# Side-chain variants of a nanobody against a DUF4258 domain-containing protein

Target, a DUF4258 domain-containing protein: MTSDKILEQVREAAAKRLLFLPHTIGQMSRGDRMMTTTEIETVVMTGELIESYPEDVRGQSCLILGFGENSRPIHVVCAPKDEYLAIITAYLPDPSKWSSNFRRRR

Starting nanobody, numbered sequentially along the chain: EVQLVESGGGVVQPGGSLRLSCAASGFTISNNSMYWYRQAAGIERELIASIYLGDRTYYVDSVKGRFTISRDNSENTMYLQMNSLRAEDTGLYYCAKYSQSGNDFVLDRGNDAYWGQGTLVTVSS

The two are predicted to dock like this:
Amino acid sequence: MTSDKILEQVREAAAKRLLFLPHTIGQMSRGDRMMTTTEIETVVMTGELIESYPEDVRGQSCLILGFGENSRPIHVVCAPKDEYLAIITAYLPDPSKWSSNFRRRR
Amino acid sequence: EVQLVESGGGVVQPGGSLRLSCAASGFTISNNSMYWYRQAAGIERELIASIYLGDRTYYVDSVKGRFTISRDNSENTMYLQMNSLRAEDTGLYYCAKYSQSGNDFVLDRGNDAYWGQGTLVTVSS
Repeated sequence: MTSDKILEQVREAAAKRLLFLPHTIGQMSRGDRMMTTTEIETVVMTGELIESYPEDVRGQSCLILGFGENSRPIHVVCAPKDEYLAIITAYLPDPSKWSSNFRRRR
Repeated sequence: EVQLVESGGGVVQPGGSLRLSCAASGFTISNNSMYWYRQAAGIERELIASIYLGDRTYYVDSVKGRFTISRDNSENTMYLQMNSLRAEDTGLYYCAKYSQSGNDFVLDRGNDAYWGQGTLVTVSS
């Protein structure tokens, strides 16, 4: 199970259906974020895999970096399932916790 | 109100090229994710290419390097340039847009899509 394999699974699942967990919808709607489902779709379909979580309690999941409106960086945690991609959480990466290119934890 | 009209299909020899168009009305294509699907005889529609915010693109492996999705926002039209066509590319090609009903809990591509009527591409050997 390689990192490239999970990203392929993410793209295949997302092409069928995206499922936003209720917590994720709440986080996206925060006034300091205001993230759209279109931004999240863009991130998971065109973004870069930066971490894999093969033993996540919610099943295999990963962290994808992409860019939304005005080229703002967005991190999406998602889990590919057979018939859908579960969007577990989404956030704007905190520069105090992430490198300047948002690919590595500080 | 939302309409999608595909055109540009036809009969072509293997190795040939076609350019498909998807003329959109009732919405602005630049603010939307847009999709090309194809349907070969006896199988379900499959996503082959898509275009997202900032004109970021995705292609399935079977068309990567041969097909190019693009759009002309001033003409509200999306295109699919198909090069190096193969017999397995034969099928009915659809463009699609999904409903943008806000922050819905589920984005279901099969149930929330607007489709065109399709344009037939035949690659004959």

All structures and outcomes here are computed predictions, untested by experiment.

## The CDR loops and the helix bearing target Glu41

The first candidate carries S33R in CDR1, where the binder's serine hydrogen-bonds to target Glu41. It scores below the starting sequence, which remains the working design. No reliable binding mode emerges. Although arginine complements the glutamate's charge, it may be too long for this site.

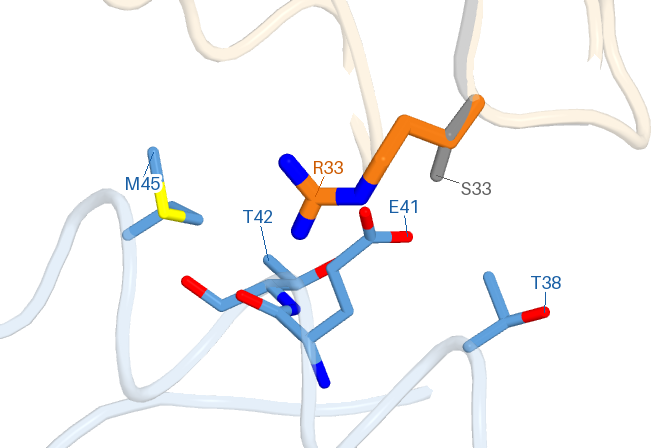
S33R overlaid on the earlier pose near target Thr38, Glu41, Thr42 and Met45, with the old side chain gray, the new one orange and target residues blue. Each close-up shows one of several predicted models, with close polar atoms joined by dashes; a bond that most other predictions lack is treated as absent in the text.

The next candidate combines Y52P and R109I. In CDR2, Tyr52 lies against target Glu41, Thr42, Met45 and Thr46. In CDR3, Arg109 forms a salt bridge with target Glu41, hydrogen-bonds to the Ala14 backbone and touches Ala15 and Lys16. Predicted affinity is lower, and the nanobody's placement becomes uncertain. Losing either the aromatic surface or the charge pair could be responsible.

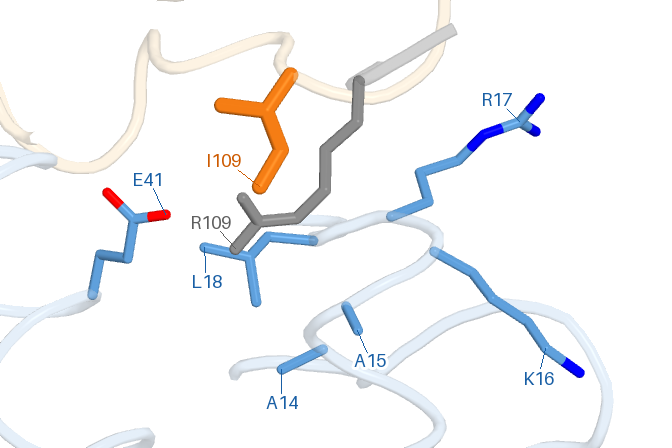
R109I overlaid on the earlier pose, with target Ala14 through Leu18 and Glu41.

S33P also replaces the binder serine that bonds to target Glu41. The modelled interaction gets stronger, and the mutation is kept. Proline gives up the hydrogen bond and rests against target Thr38 and Glu41, suggesting that a compact fit matters more here than a polar group. Its ring may also stiffen CDR1.

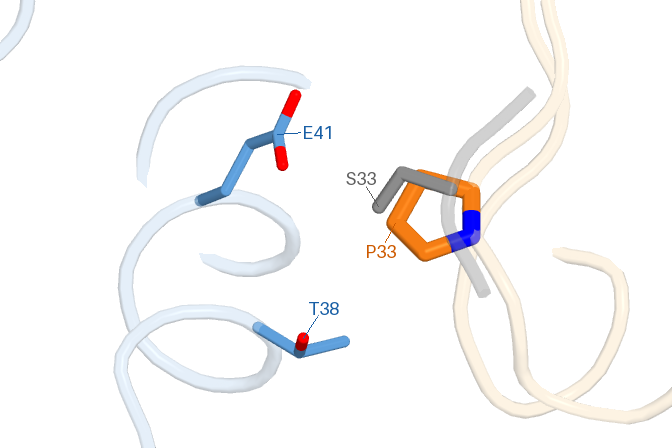
S33P beside target Thr38 and Glu41.

## CDR3 and the target strand

F105G and G110L are made together. Binder Phe105 pairs its backbone with that of target Phe20 and lays its ring against Pro22 and Ile25, while binder Gly110 only grazes target Lys16. This candidate is predicted to bind more tightly and becomes the working design. Gly105 keeps the backbone bond, Leu110 still just brushes Lys16, and binder Arg109 loses its bond to target Ala14. These contacts do not explain the gain, and neither mutation can be credited alone.

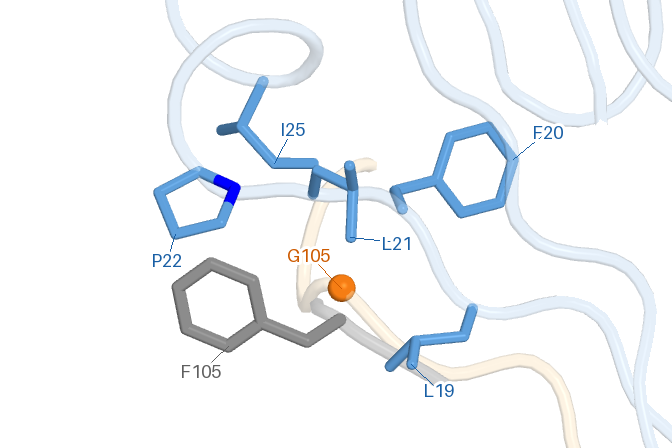
F105G beside target Leu19 through Pro22 and Ile25.

N103Q with R109F alters a binder asparagine that has no lasting target contact, along with the arginine that now touches target Ala15 and Lys16, bonds to the Lys16 backbone and pairs with Glu41. The candidate scores far below the working design. Its binding geometry is unresolved, but loss of the salt bridge seems a likelier cause than the conservative change at 103.

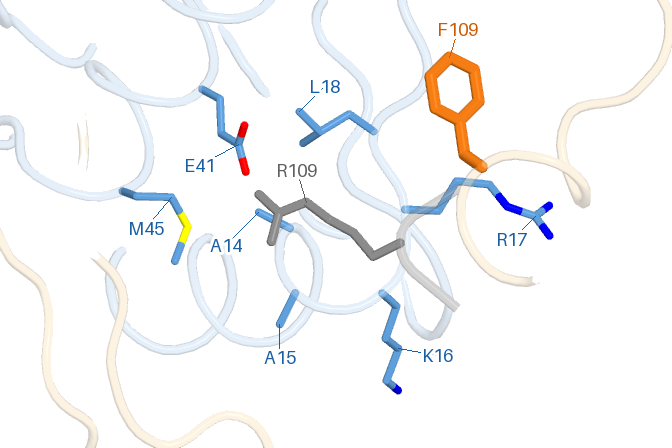
R109F overlaid on the earlier pose, with target Ala14 through Leu18, Glu41 and Met45.

In L107D, aspartate replaces a binder leucine that shares a backbone hydrogen bond with target Leu18 and nestles against Leu18, Phe20 and Thr37. Predicted binding is much weaker, with no well-defined complex. Burying a carboxylate on this largely nonpolar patch probably strips it of water with little compensation.

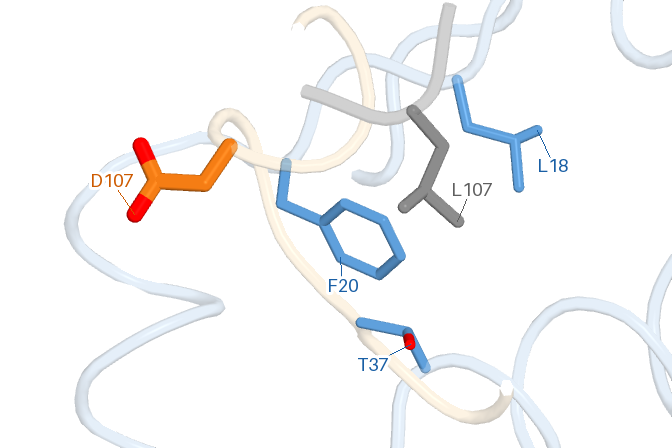
L107D overlaid on the earlier pose among target Leu18, Phe20 and Thr37.

## CDR2 near target Thr46 and Phe67

R56N shortens a binder side chain that lies along target Thr46 and Phe67. The mutation is predicted to destabilize the complex greatly. Asparagine still meets Thr46 but falls short of Phe67, so the arginine's value may lie in its reach to the aromatic ring.

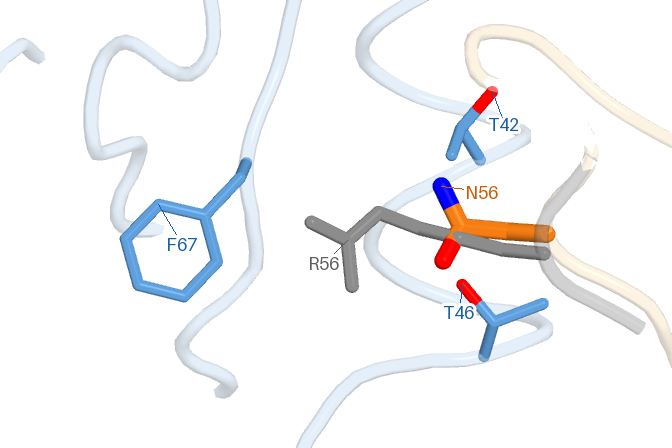
R56N with target Thr42, Thr46 and Phe67.

R56T puts a small, branched residue in place of the same arginine, against target Thr46 and Phe67. Predicted affinity is again far lower. Threonine retains only Thr46. Elsewhere, binder Leu53 loses its backbone bond to target Thr42 and its contact with Gly68, and binder Leu107 leaves target Thr37, although Arg109 regains its bond to target Ala14. Both short replacements miss Phe67, which supports a need for length.

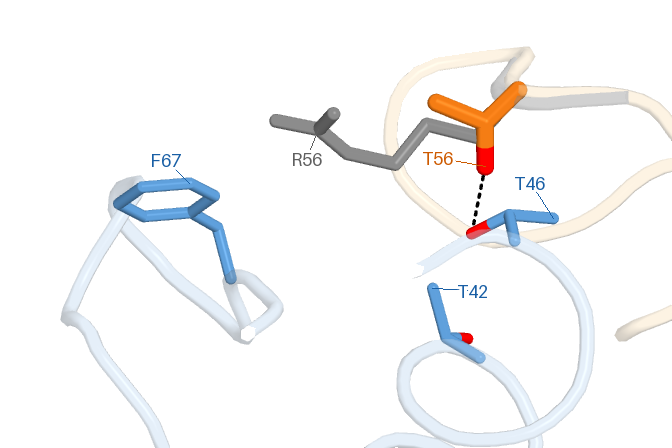
R56T with target Thr42, Thr46 and Phe67.

## Around target Phe20 and Glu41

G105E adds an acidic side chain where the binder's glycine makes only a backbone bond to target Phe20. The modelled interaction gets much weaker, and no dependable pose is found. A charge may be poorly accommodated near target Pro22 and Ile25, or the loop may benefit from glycine's flexibility.

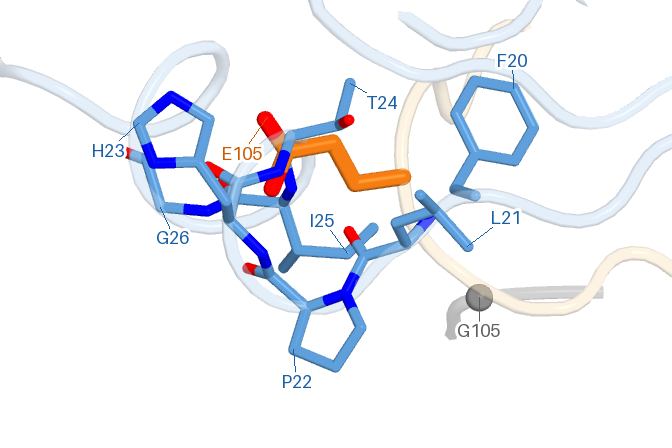
G105E overlaid on the earlier pose, with target Phe20 through Gly26.

R109M changes only the binder arginine that contacts target Ala15 and Lys16 and bridges to Glu41. This candidate falls far below the working design and cannot be placed reliably. Methionine is long and flexible but uncharged, which points to the charged group as the important feature, consistent with the isoleucine and phenylalanine candidates.

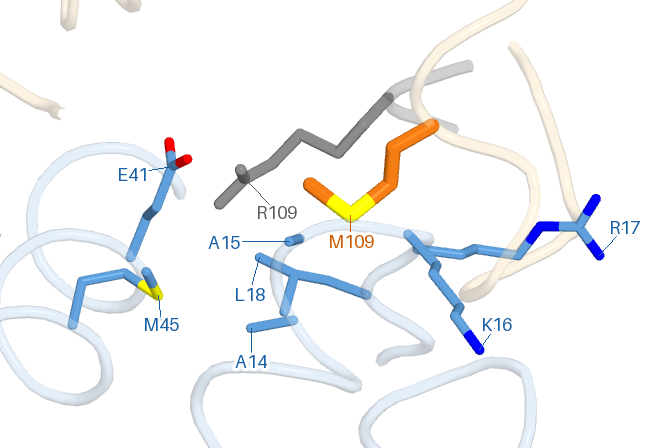
R109M overlaid on the earlier pose, with target Ala14 through Leu18, Glu41 and Met45.

Y35R replaces a CDR1 tyrosine that hydrogen-bonds to target Glu41. It is predicted to stabilize the complex and is carried forward. Arg35 forms a salt bridge with Glu41, touches target Ala15 and bonds to its backbone. Binder Arg56 gains target Thr42, binder Asp108 takes over from Val106 against target Arg17, and binder Arg109 releases Ala15. Exchanging a neutral hydrogen bond for a charge pair and a backbone anchor plausibly accounts for the gain.

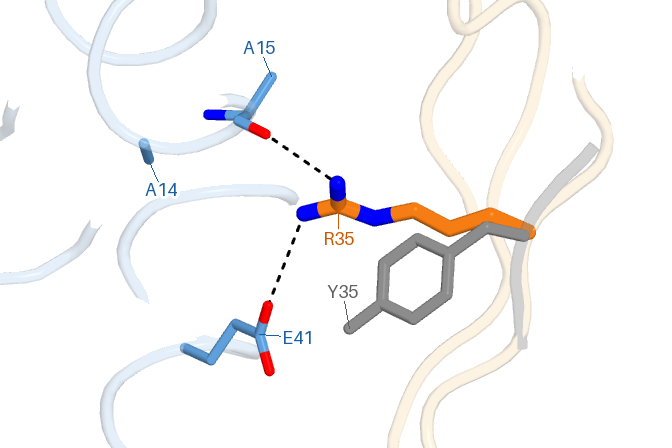
Y35R with target Ala14, Ala15 and Glu41.

G105I places a branched, nonpolar residue at the binder glycine paired with target Phe20. The candidate is predicted to bind more weakly. The backbone bond survives, but the side chain gains no contact, so isoleucine may restrict the loop while offering nothing in return.

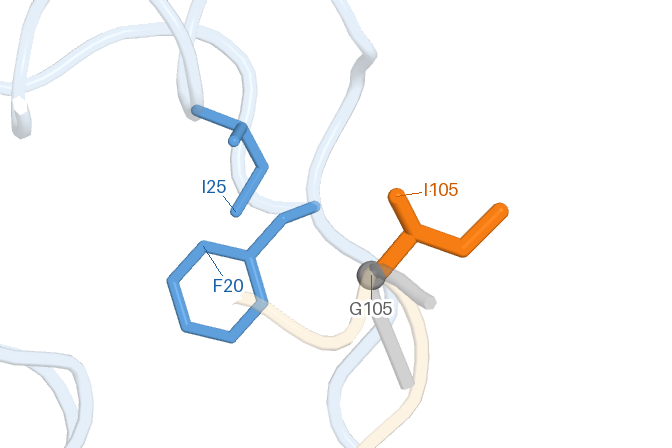
G105I beside target Phe20 and Ile25.

G102L enlarges another CDR3 glycine, one with no persistent target contact. Predicted affinity is higher, and Leu102 joins the working design. It settles against target Phe20, Ile25 and Thr37, while binder Gln100 gains hydrogen bonds to target Thr37 and Thr38. Binder Leu107 gives up Thr37, and binder Asp108 loses its packing and salt bridge with target Arg17. Covering the nonpolar patch, helped by the new bonds, probably outweighs these losses.

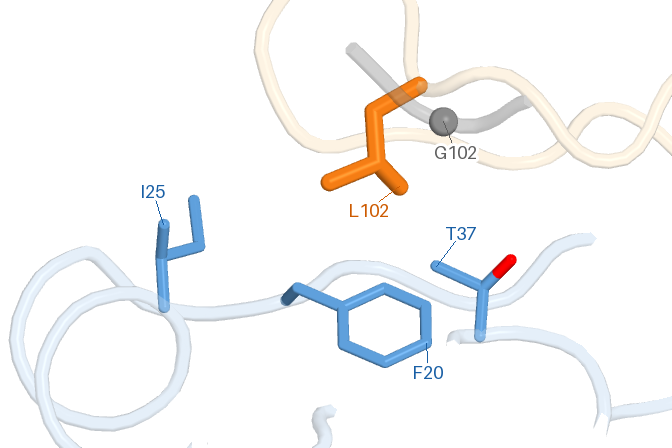
G102L among target Phe20, Ile25 and Thr37.

## The CDR2 tyrosines and the CDR3 strand

Y58I is paired with D108R. Binder Tyr58 rests on target Arg11 and Met45, whereas binder Asp108 makes only glancing contact with target Lys16 and Arg17. Together they weaken the modelled interaction sharply. Ile58 touches target Met45 and Thr46 but not Arg11, and Arg108 finds no stable partner. Binder Arg35 loses its bond to target Ala15, and Leu53 and Arg56 lose target Glu69 and Thr42, respectively. The missing ring could be responsible, as could a positive charge near the target's Lys16 and Arg17.

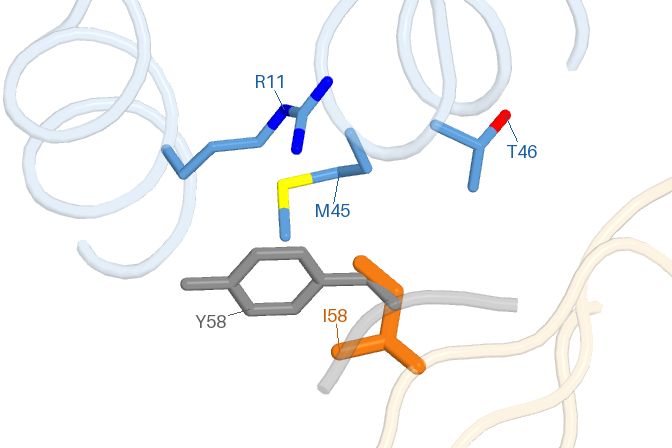
Y58I with target Arg11, Met45 and Thr46.

Y52R and G105V replace the binder tyrosine spanning target Glu41, Thr42, Met45 and Thr46 and the glycine bonded to target Phe20. Predicted affinity drops steeply, and the bound arrangement is unclear. Arginine may cover the helix less well than a flat ring, and valine may constrain the loop as proposed for isoleucine, but their effects cannot be separated.

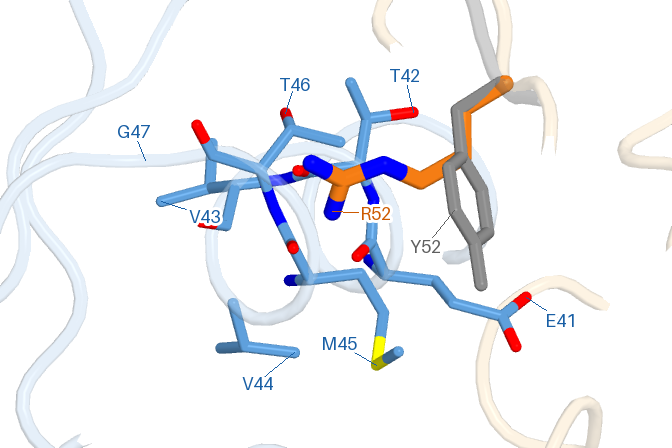
Y52R overlaid on the earlier pose along target Glu41 through Gly47.

L107I moves a methyl branch in the binder residue that pairs with the target's Leu18 backbone and contacts Leu18 and Phe20. The candidate scores far below the working design. Isoleucine keeps those interactions and adds target Thr37, while binder Leu47, Tyr98 and Asp108 gain target Ala15, Glu41 and Arg17, respectively. However, binder Leu110 loses a backbone bond to target Lys16, and Leu53 and Arg56 lose target Glu69 and Thr42. Branching near the backbone may shift the loop, though the contacts do not readily explain so large a decline.

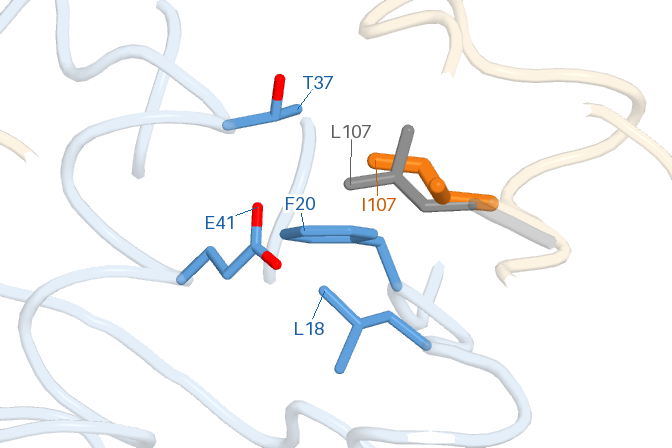
L107I with target Leu18, Phe20, Thr37 and Glu41.

## The interface as a whole

The best design carries S33P, Y35R, G102L, F105G and G110L. It scores far above the starting nanobody, and its interface is predicted with confidence.

Final sequence: EVQLVESGGGVVQPGGSLRLSCAASGFTISNNPMRWYRQAAGIERELIASIYLGDRTYYVDSVKGRFTISRDNSENTMYLQMNSLRAEDTGLYYCAKYSQSLNDGVLDRLNDAYWGQGTLVTVSS

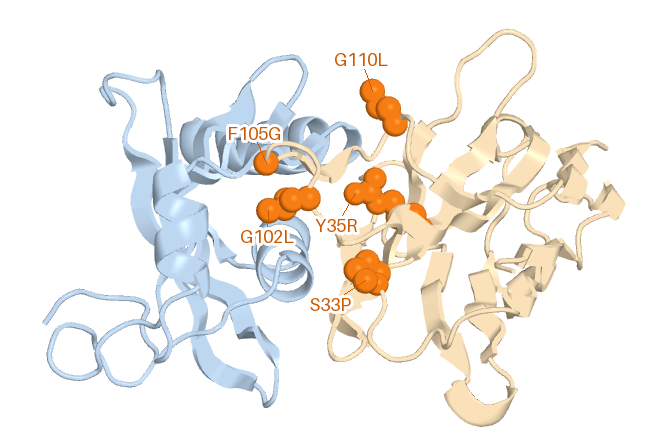
The final complex, with the target pale blue, the binder pale orange and side chains that differ from the start as orange spheres.

The predictions favor arginines at binder positions 35 and 109, both paired with target Glu41, and a compact proline at 33. In CDR2, they favor a long side chain at 56 that reaches target Phe67. Binder Tyr52, Leu53 and Tyr58 cover the neighboring surface, although the tyrosines are changed only in combination and Leu53 is never varied.

In CDR3, the preferred design pairs the backbone at 105, 107, 109 and 110 with target Phe20, Leu18 and Lys16, while Gln100 bonds to target Thr37, Thr38 and Glu41. Leucines at 102 and 107 cover the nonpolar patch around target Phe20, and glycine is preferred at 105. The predictions disfavor binders with arginine at 33, short residues at 56, uncharged residues at 109, and acidic or β-branched residues at 105 or 107, even when the change is as modest as leucine to isoleucine.